User: The target is a coiled coil domain-containing protein from Thermodesulfobacteriota.

Target sequence: MTDKPGKLDATKASIEQLRDEIKLKAHLGKAEAVEELERLEKKWDSFLKQCKPVAEEAGKTAGNAGAALGLVADEIKAGYERIRKLF

Starting nanobody, numbered sequentially: QVQLVESGGGLVQPGGSLRLSCAASGFTFSKYLMNWVRQPPGKGLEWVSGIGREGLVTTYADSVEGRFTIIRDNDKKMVYLQMTSLKTEDTAVYYCARYDSSKIRPDYEHEGQGTQVTVSS

A model of the two together, with the target as the first chain:
Amino acid sequence: MTDKPGKLDATKASIEQLRDEIKLKAHLGKAEAVEELERLEKKWDSFLKQCKPVAEEAGKTAGNAGAALGLVADEIKAGYERIRKLF
Amino acid sequence: QVQLVESGGGLVQPGGSLRLSCAASGFTFSKYLMNWVRQPPGKGLEWVSGIGREGLVTTYADSVEGRFTIIRDNDKKMVYLQMTSLKTEDTAVYYCARYDSSKIRPDYEHEGQGTQVTVSS
């Protein structure tokens, strides 16, 4: 039986919903707002690439890296919440 | 082969209602945001409405907000546009379009022939 990661996965799902909300309005955004979104999208893509090796690790190293990724995910989510207000 | 097939258009009087349908095939439907766009006579494409991957977030152009409702059914791979209080300026060919969420701006690539909506007294 495989356990699903709980809190980090929930934050990632929230971020994906925020991304949908923003993306549906992106064609209406001013260039500056779109540039901010582009920067955060690159950060999101890098974050997802960082998650893959941590999911494959076990033990204390995975626990420490997972906690750090959780803090980064929270920061990224706050970034999308701020960007949403620009559209 | 990606296919998007629009239907449900027709001739209606101002104030009338229509429901457009879009049948999707050839791709993983639930992974795409979906949009309706329209082309009025002699004009370019105009965005009308969009819906998120899970159907929870919807957006509308100012000109149609309050009158049009977008819905999706991921099990049936369908998008709908319920139009009410139609005006002559809503006359257009309507297309559904998919939007890859990995892109910053939508590419309103439409594959179908569209469906004609004509609002005239």

All structures and binding effects here are computed and have not been tested experimentally.

What happens with lysine in place of the binder's Val57 and valine in place of Ile104?

Expert: Predicted binding is essentially unchanged, so the start remains the parent sequence. Lys57 gains a salt bridge with target Glu21 but leaves Leu24, while Val104 keeps isoleucine's contacts with target Leu37, Glu38 and Glu41. Gains and losses may cancel.

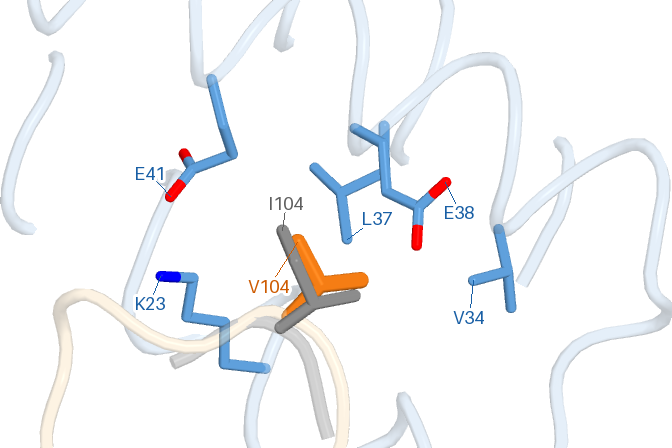
Valine in place of Ile104 near Leu37, Glu38 and Glu41, with the old side chain gray, the new orange and target residues blue. In every panel, a dashed line is a polar contact in that particular model; the text goes by what most predictions agree on, which may be fewer bonds.

User: Lysine in place of both Leu56 and Val57, and glutamine in place of Arg105?

Expert: Predicted binding is far weaker. The original residues touch target Gln17, Glu21, Leu24 and Val34, but the variant cannot be placed reliably, leaving the cause unclear.

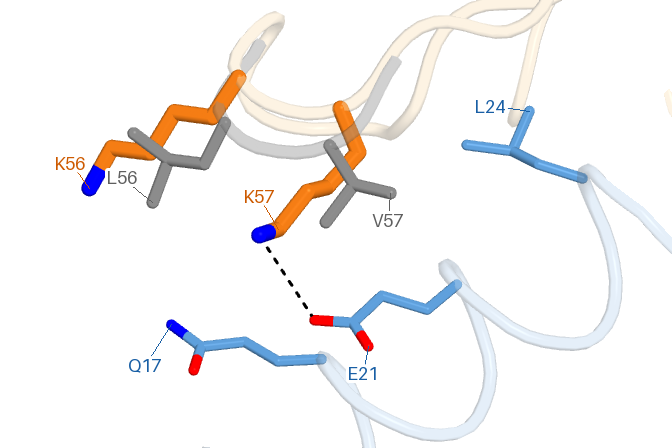
Lysines at 56 and 57, near target Gln17, Glu21 and Leu24.

User: Leucine in place of Glu54, with lysine in place of Val57?

Expert: This pair is expected to enhance affinity and joins the parent sequence. Glu54 has no steady partner, whereas Leu54 rests against target Gln17, and Lys57 again pairs with target Glu21. Both mutations make the binder less negative, which may suit this acidic stretch.

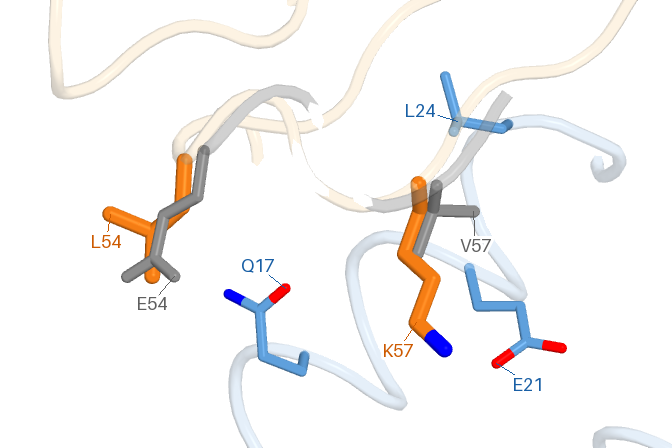
Leu54 and Lys57, near target Gln17, Glu21 and Leu24.

User: Proline in place of Ser101 and glutamine in place of Arg105?

Expert: Predicted affinity is higher, and both mutations carry forward. Pro101 keeps serine's backbone hydrogen bonds to target Arg19 and Lys23, perhaps while stiffening the loop. Position 105 still touches target Ala26, and its hydrogen bond moves from the backbone of Gly29 to that of Ala26.

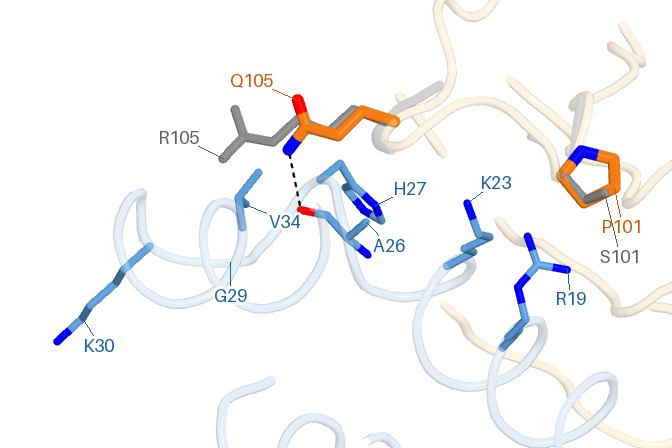
Pro101 and Gln105, near target Arg19, Lys23 and Ala26.

User: Glutamate in place of Arg53 and tryptophan in place of Leu54?

Expert: These are predicted to impair binding severely, and no dependable complex emerges. Arg53 forms salt bridges with target Glu16 and Asp20, which would probably repel glutamate, though tryptophan's bulk may also matter.

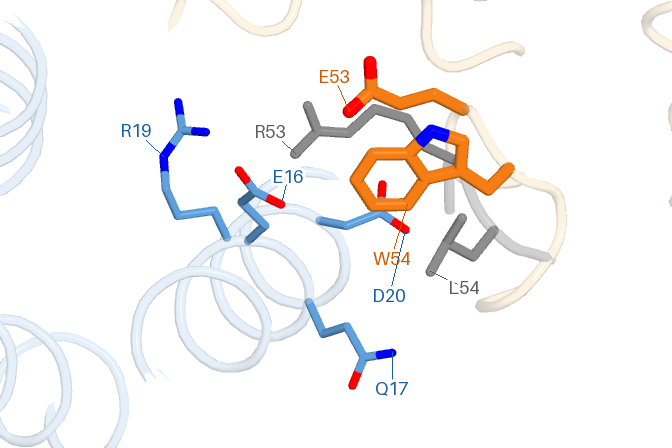
Glu53 and Trp54, near target Glu16, Gln17 and Asp20.

User: Tyrosine in place of Leu54 and glutamine in place of Leu56?

Expert: Predicted affinity is lower. Tyr54 reaches target Glu16 as well as Gln17, and Gln56 turns a faint contact with Gln17 into a hydrogen bond. These added contacts do not explain the decline.

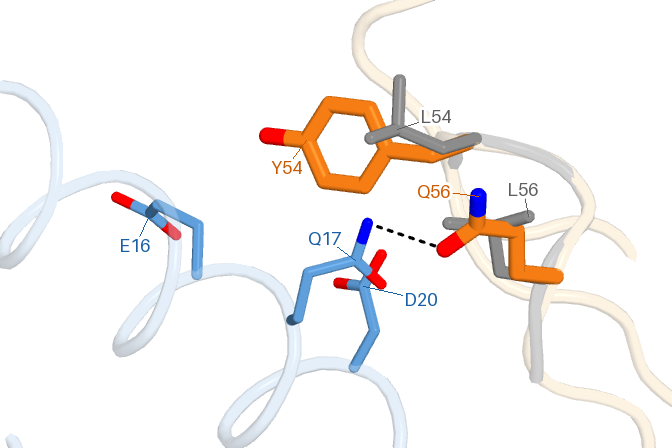
Tyr54 and Gln56, near target Glu16 and Gln17.

User: Arginine in place of Thr59, tyrosine in place of Pro101 and threonine in place of Ser102?

Expert: Predicted binding is much weaker, with no trustworthy placement. Thr59 lies against target Leu24 and Lys25, where arginine might meet charge repulsion, but the three effects cannot be separated.

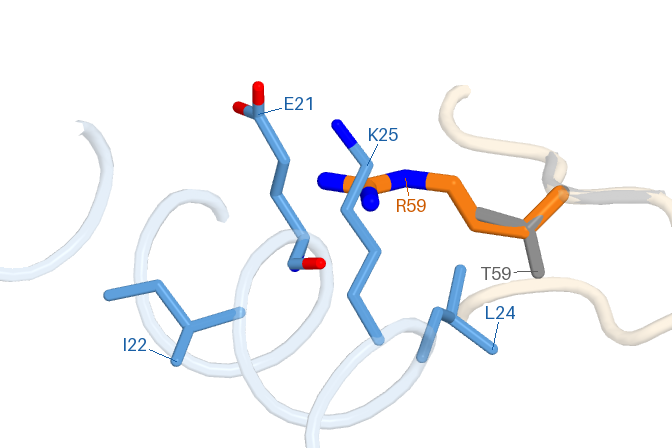
Arg59 overlaid on the parent's pose, near target Leu24 and Lys25.

User: Serine in place of Pro101, proline in place of Ile104 and leucine in place of Tyr108?

Expert: The variant is expected to reduce affinity sharply. Its placement is uncertain, but it may disturb Ile104's packing against target Leu37, Glu38 and Glu41, and leucine cannot reproduce Tyr108's hydrogen bond to target His27.

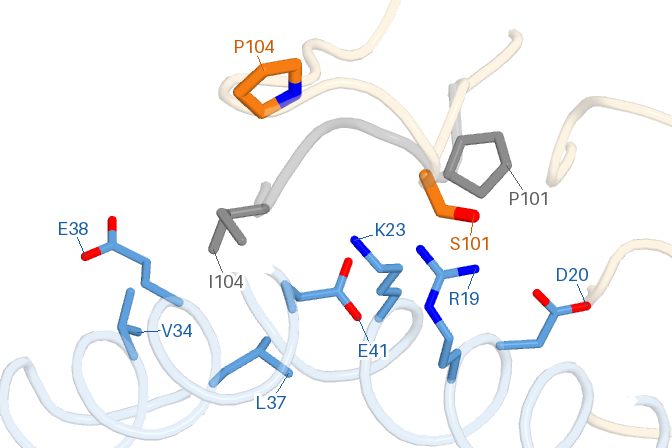
Ser101 and Pro104 overlaid on the parent's pose, near target Lys23 and Leu37.

User: Threonine in place of Leu56 and glycine in place of Ile104?

Expert: Predicted affinity is far lower. Position 56 still grazes target Gln17, but glycine, lacking a side chain, gives up target Leu37, Glu38 and Glu41. Binder Gln105 also loses target Ala26, suggesting that residue 104 supports its neighbor.

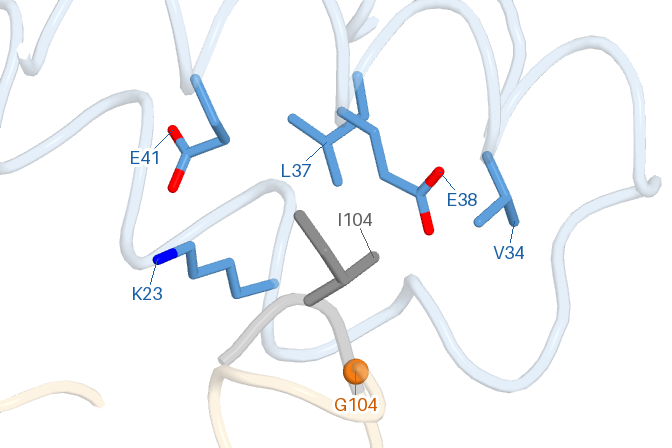
Gly104, with target Leu37, Glu38 and Glu41.

User: Isoleucine in place of Leu56, serine in place of Pro101 and proline in place of Ile104?

Expert: Together they are predicted to weaken binding greatly. Of Ile104's target partners, proline keeps only Glu38, and Ser101 loses the backbone bond to target Arg19. The starting design makes that bond with serine, so Pro104 may be distorting the loop.

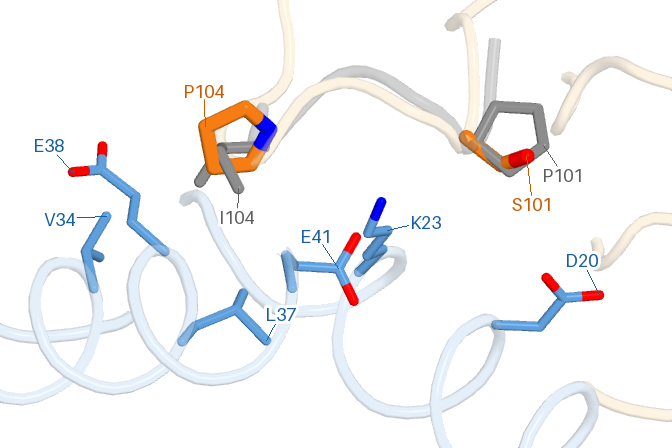
Ser101 and Pro104, near target Lys23 and Glu38.

User: Proline in place of Ile104 and phenylalanine in place of Gln105?

Expert: Predicted binding is much weaker. Pro104 only skims the target and leaves its Leu37. Phe105 touches target Ala26 and Val34, but its ring cannot replace glutamine's hydrogen bond.

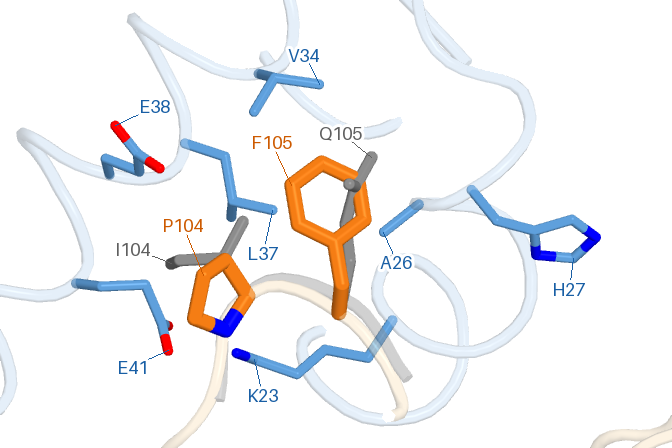
Pro104 and Phe105, with target Ala26, Val34 and Leu37.

User: Histidine in place of Pro101 and proline in place of Ile104?

Expert: This is expected to reduce affinity substantially. The loop loses its hold on target Arg19, Ala26, Leu37 and Glu41. The same losses accompany Ser101 with Pro104, which points toward the shared proline.

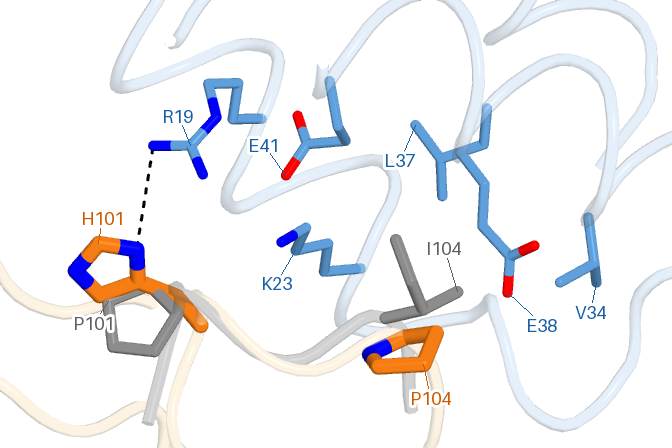
His101 and Pro104, with target Arg19, Lys23 and Glu38.

User: Arginine in place of Gly52, lysine in place of Thr59 and glycine in place of Pro101?

Expert: Predicted affinity is much lower, and the complex is too uncertain to interpret. Gly52 sits close to target Asp20 and Leu24, possibly leaving no room for arginine. Lys59 might also repel target Lys25, and Gly101 could loosen the loop.

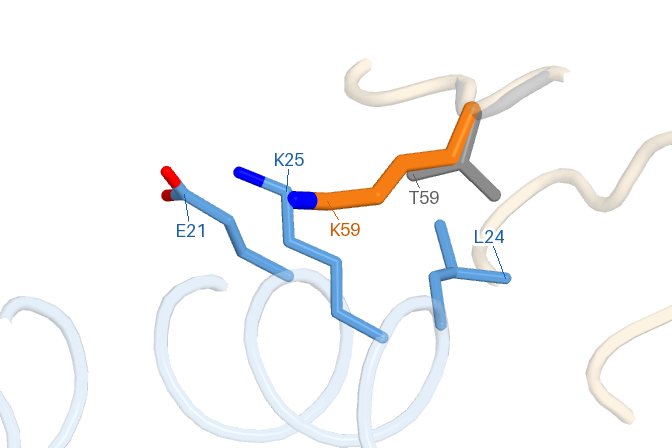
Lys59 overlaid on the parent's pose, near target Leu24 and Lys25.

User: Histidine in place of Thr59, valine in place of Ile104 and phenylalanine in place of Tyr108?

Expert: The trio is predicted to strengthen binding and enters the parent sequence. His59 keeps target Lys25 but leaves Leu24, and Val104 keeps target Leu37 and Glu38 but leaves Glu41. Phe108 trades a hydrogen bond with target His27 for packing. Binder Pro106 also meets His27, and Gln105 reaches target Val34. The loop may fit more snugly, though no single mutation can take the credit.

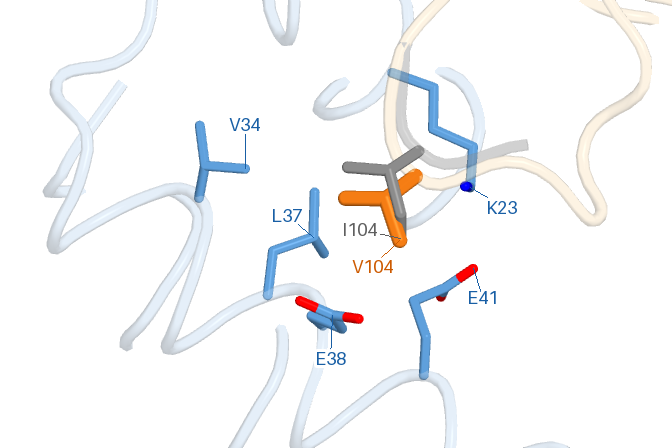
Val104, near target Val34, Leu37 and Glu38.

User: Proline in place of both Lys57 and Val104?

Expert: Predicted binding is far weaker. Pro57 touches target Leu24 but forfeits the Glu21 salt bridge, while Pro104 loses target Leu37. Either loss could contribute.

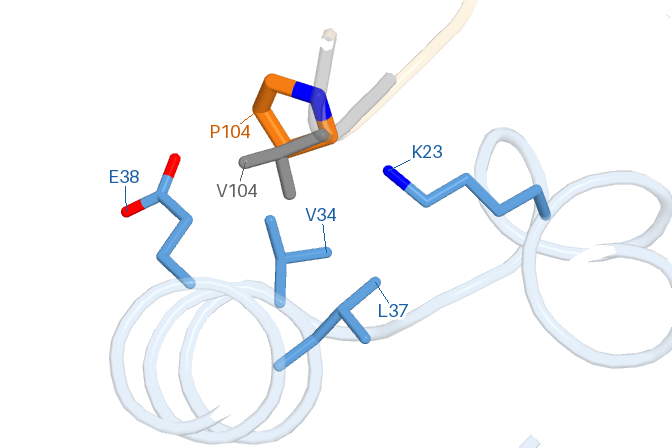
Pro104, with target Leu37 and Glu38.

User: Lysine in place of Gly52 and histidine in place of Lys57?

Expert: The pair is predicted to impair binding heavily. Without a reliable complex, crowding at 52 and loss of the salt bridge to target Glu21 are only plausible guesses.

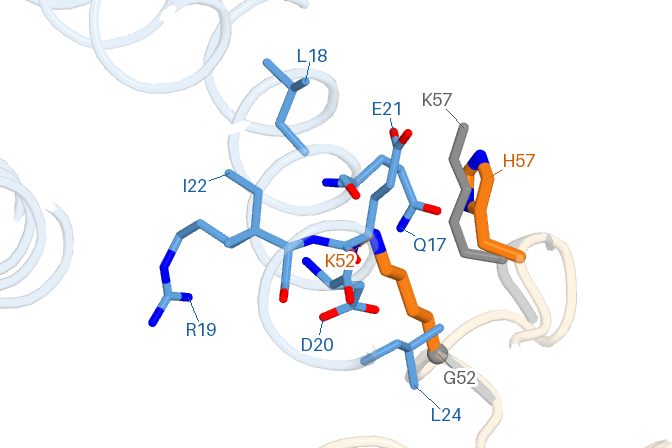
Lys52 and His57 overlaid on the parent's pose, near target Asp20 and Glu21.

User: Serine in place of Leu54, tryptophan in place of Lys103 and lysine in place of Val104?

Expert: Predicted affinity is far lower. Ser54 swaps packing for a hydrogen bond with target Gln17, but Trp103 loses the backbone bond to target Lys23, Lys104 leaves target Leu37, and binder Gln105 disengages. A charged side chain probably fits poorly where valine sat.

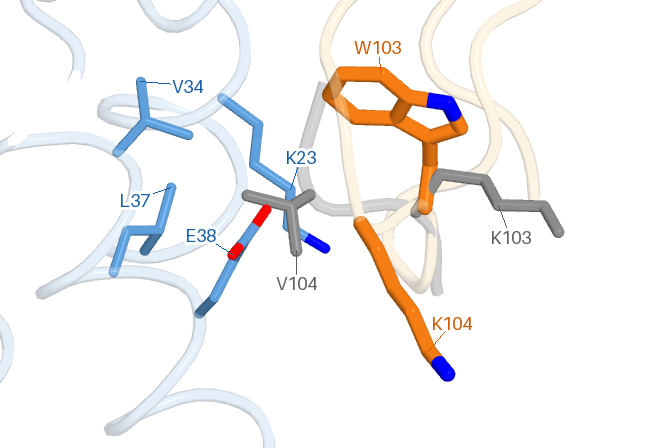
Trp103 and Lys104, with target Lys23, Leu37 and Glu38.

User: Proline in place of Lys57 and aspartate in place of Pro101?

Expert: These are predicted to weaken binding markedly. Asp101 gains a salt bridge with target Arg19 but approaches the like-charged Glu16. Pro57 gives up the bridge to target Glu21, and binder Leu54 leaves target Gln17. Those costs apparently outweigh the new pairing.

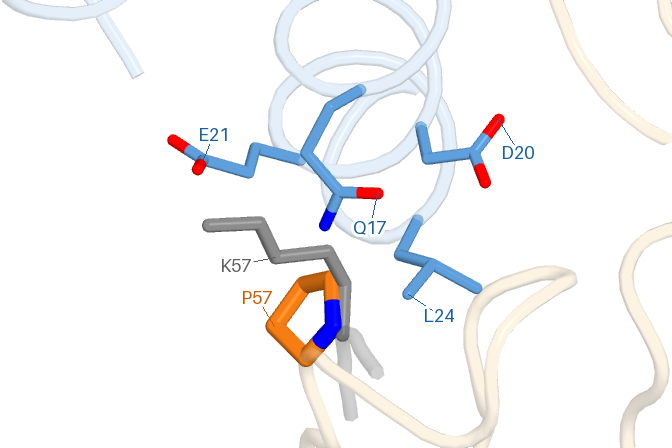
Pro57, near target Asp20, Glu21 and Leu24.

User: Which design comes out best, and what does this target want?

Expert: The best carries Leu54, Lys57, His59, Pro101, Val104, Gln105 and Phe108, and its predicted binding is far stronger than the starting nanobody's.

Its sequence: QVQLVESGGGLVQPGGSLRLSCAASGFTFSKYLMNWVRQPPGKGLEWVSGIGRLGLKTHYADSVEGRFTIIRDNDKKMVYLQMTSLKTEDTAVYYCARYDPSKVQPDFEHEGQGTQVTVSS

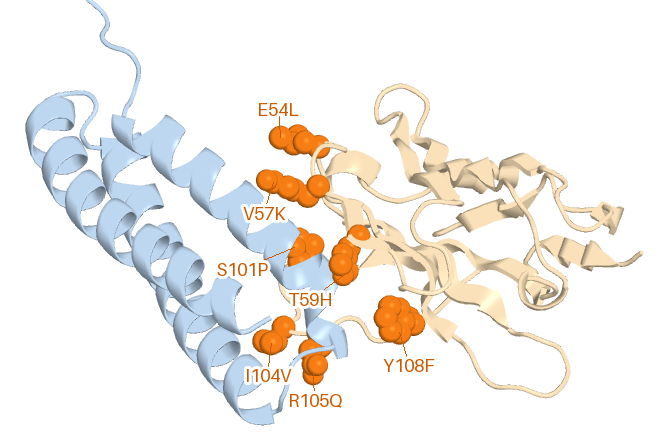
The final complex, with the target pale blue, the binder pale orange and the changed side chains as orange spheres.

The predictions favor positive charge facing the target's acidic residues: Arg53 for Glu16 and Asp20, and Lys57 for Glu21. Nearby, they favor leucine at 54 against target Gln17 and accept histidine at 59 against Lys25. Binder Leu33 covers target Asp20 and Leu24, while the rings of Trp47, Pro106 and Phe108 meet target His27.

In the binder's long loop, they favor backbone hydrogen bonds from Pro101 and Lys103 around target Lys23, glutamine at 105 bonding to target Ala26, and a branched hydrophobic residue, valine or isoleucine, at 104 against target Leu37.

They disfavor proline, glycine or lysine at 104, proline at 57, glutamate at 53, and long basic side chains at 52 or 59, although each of these appears only alongside other mutations.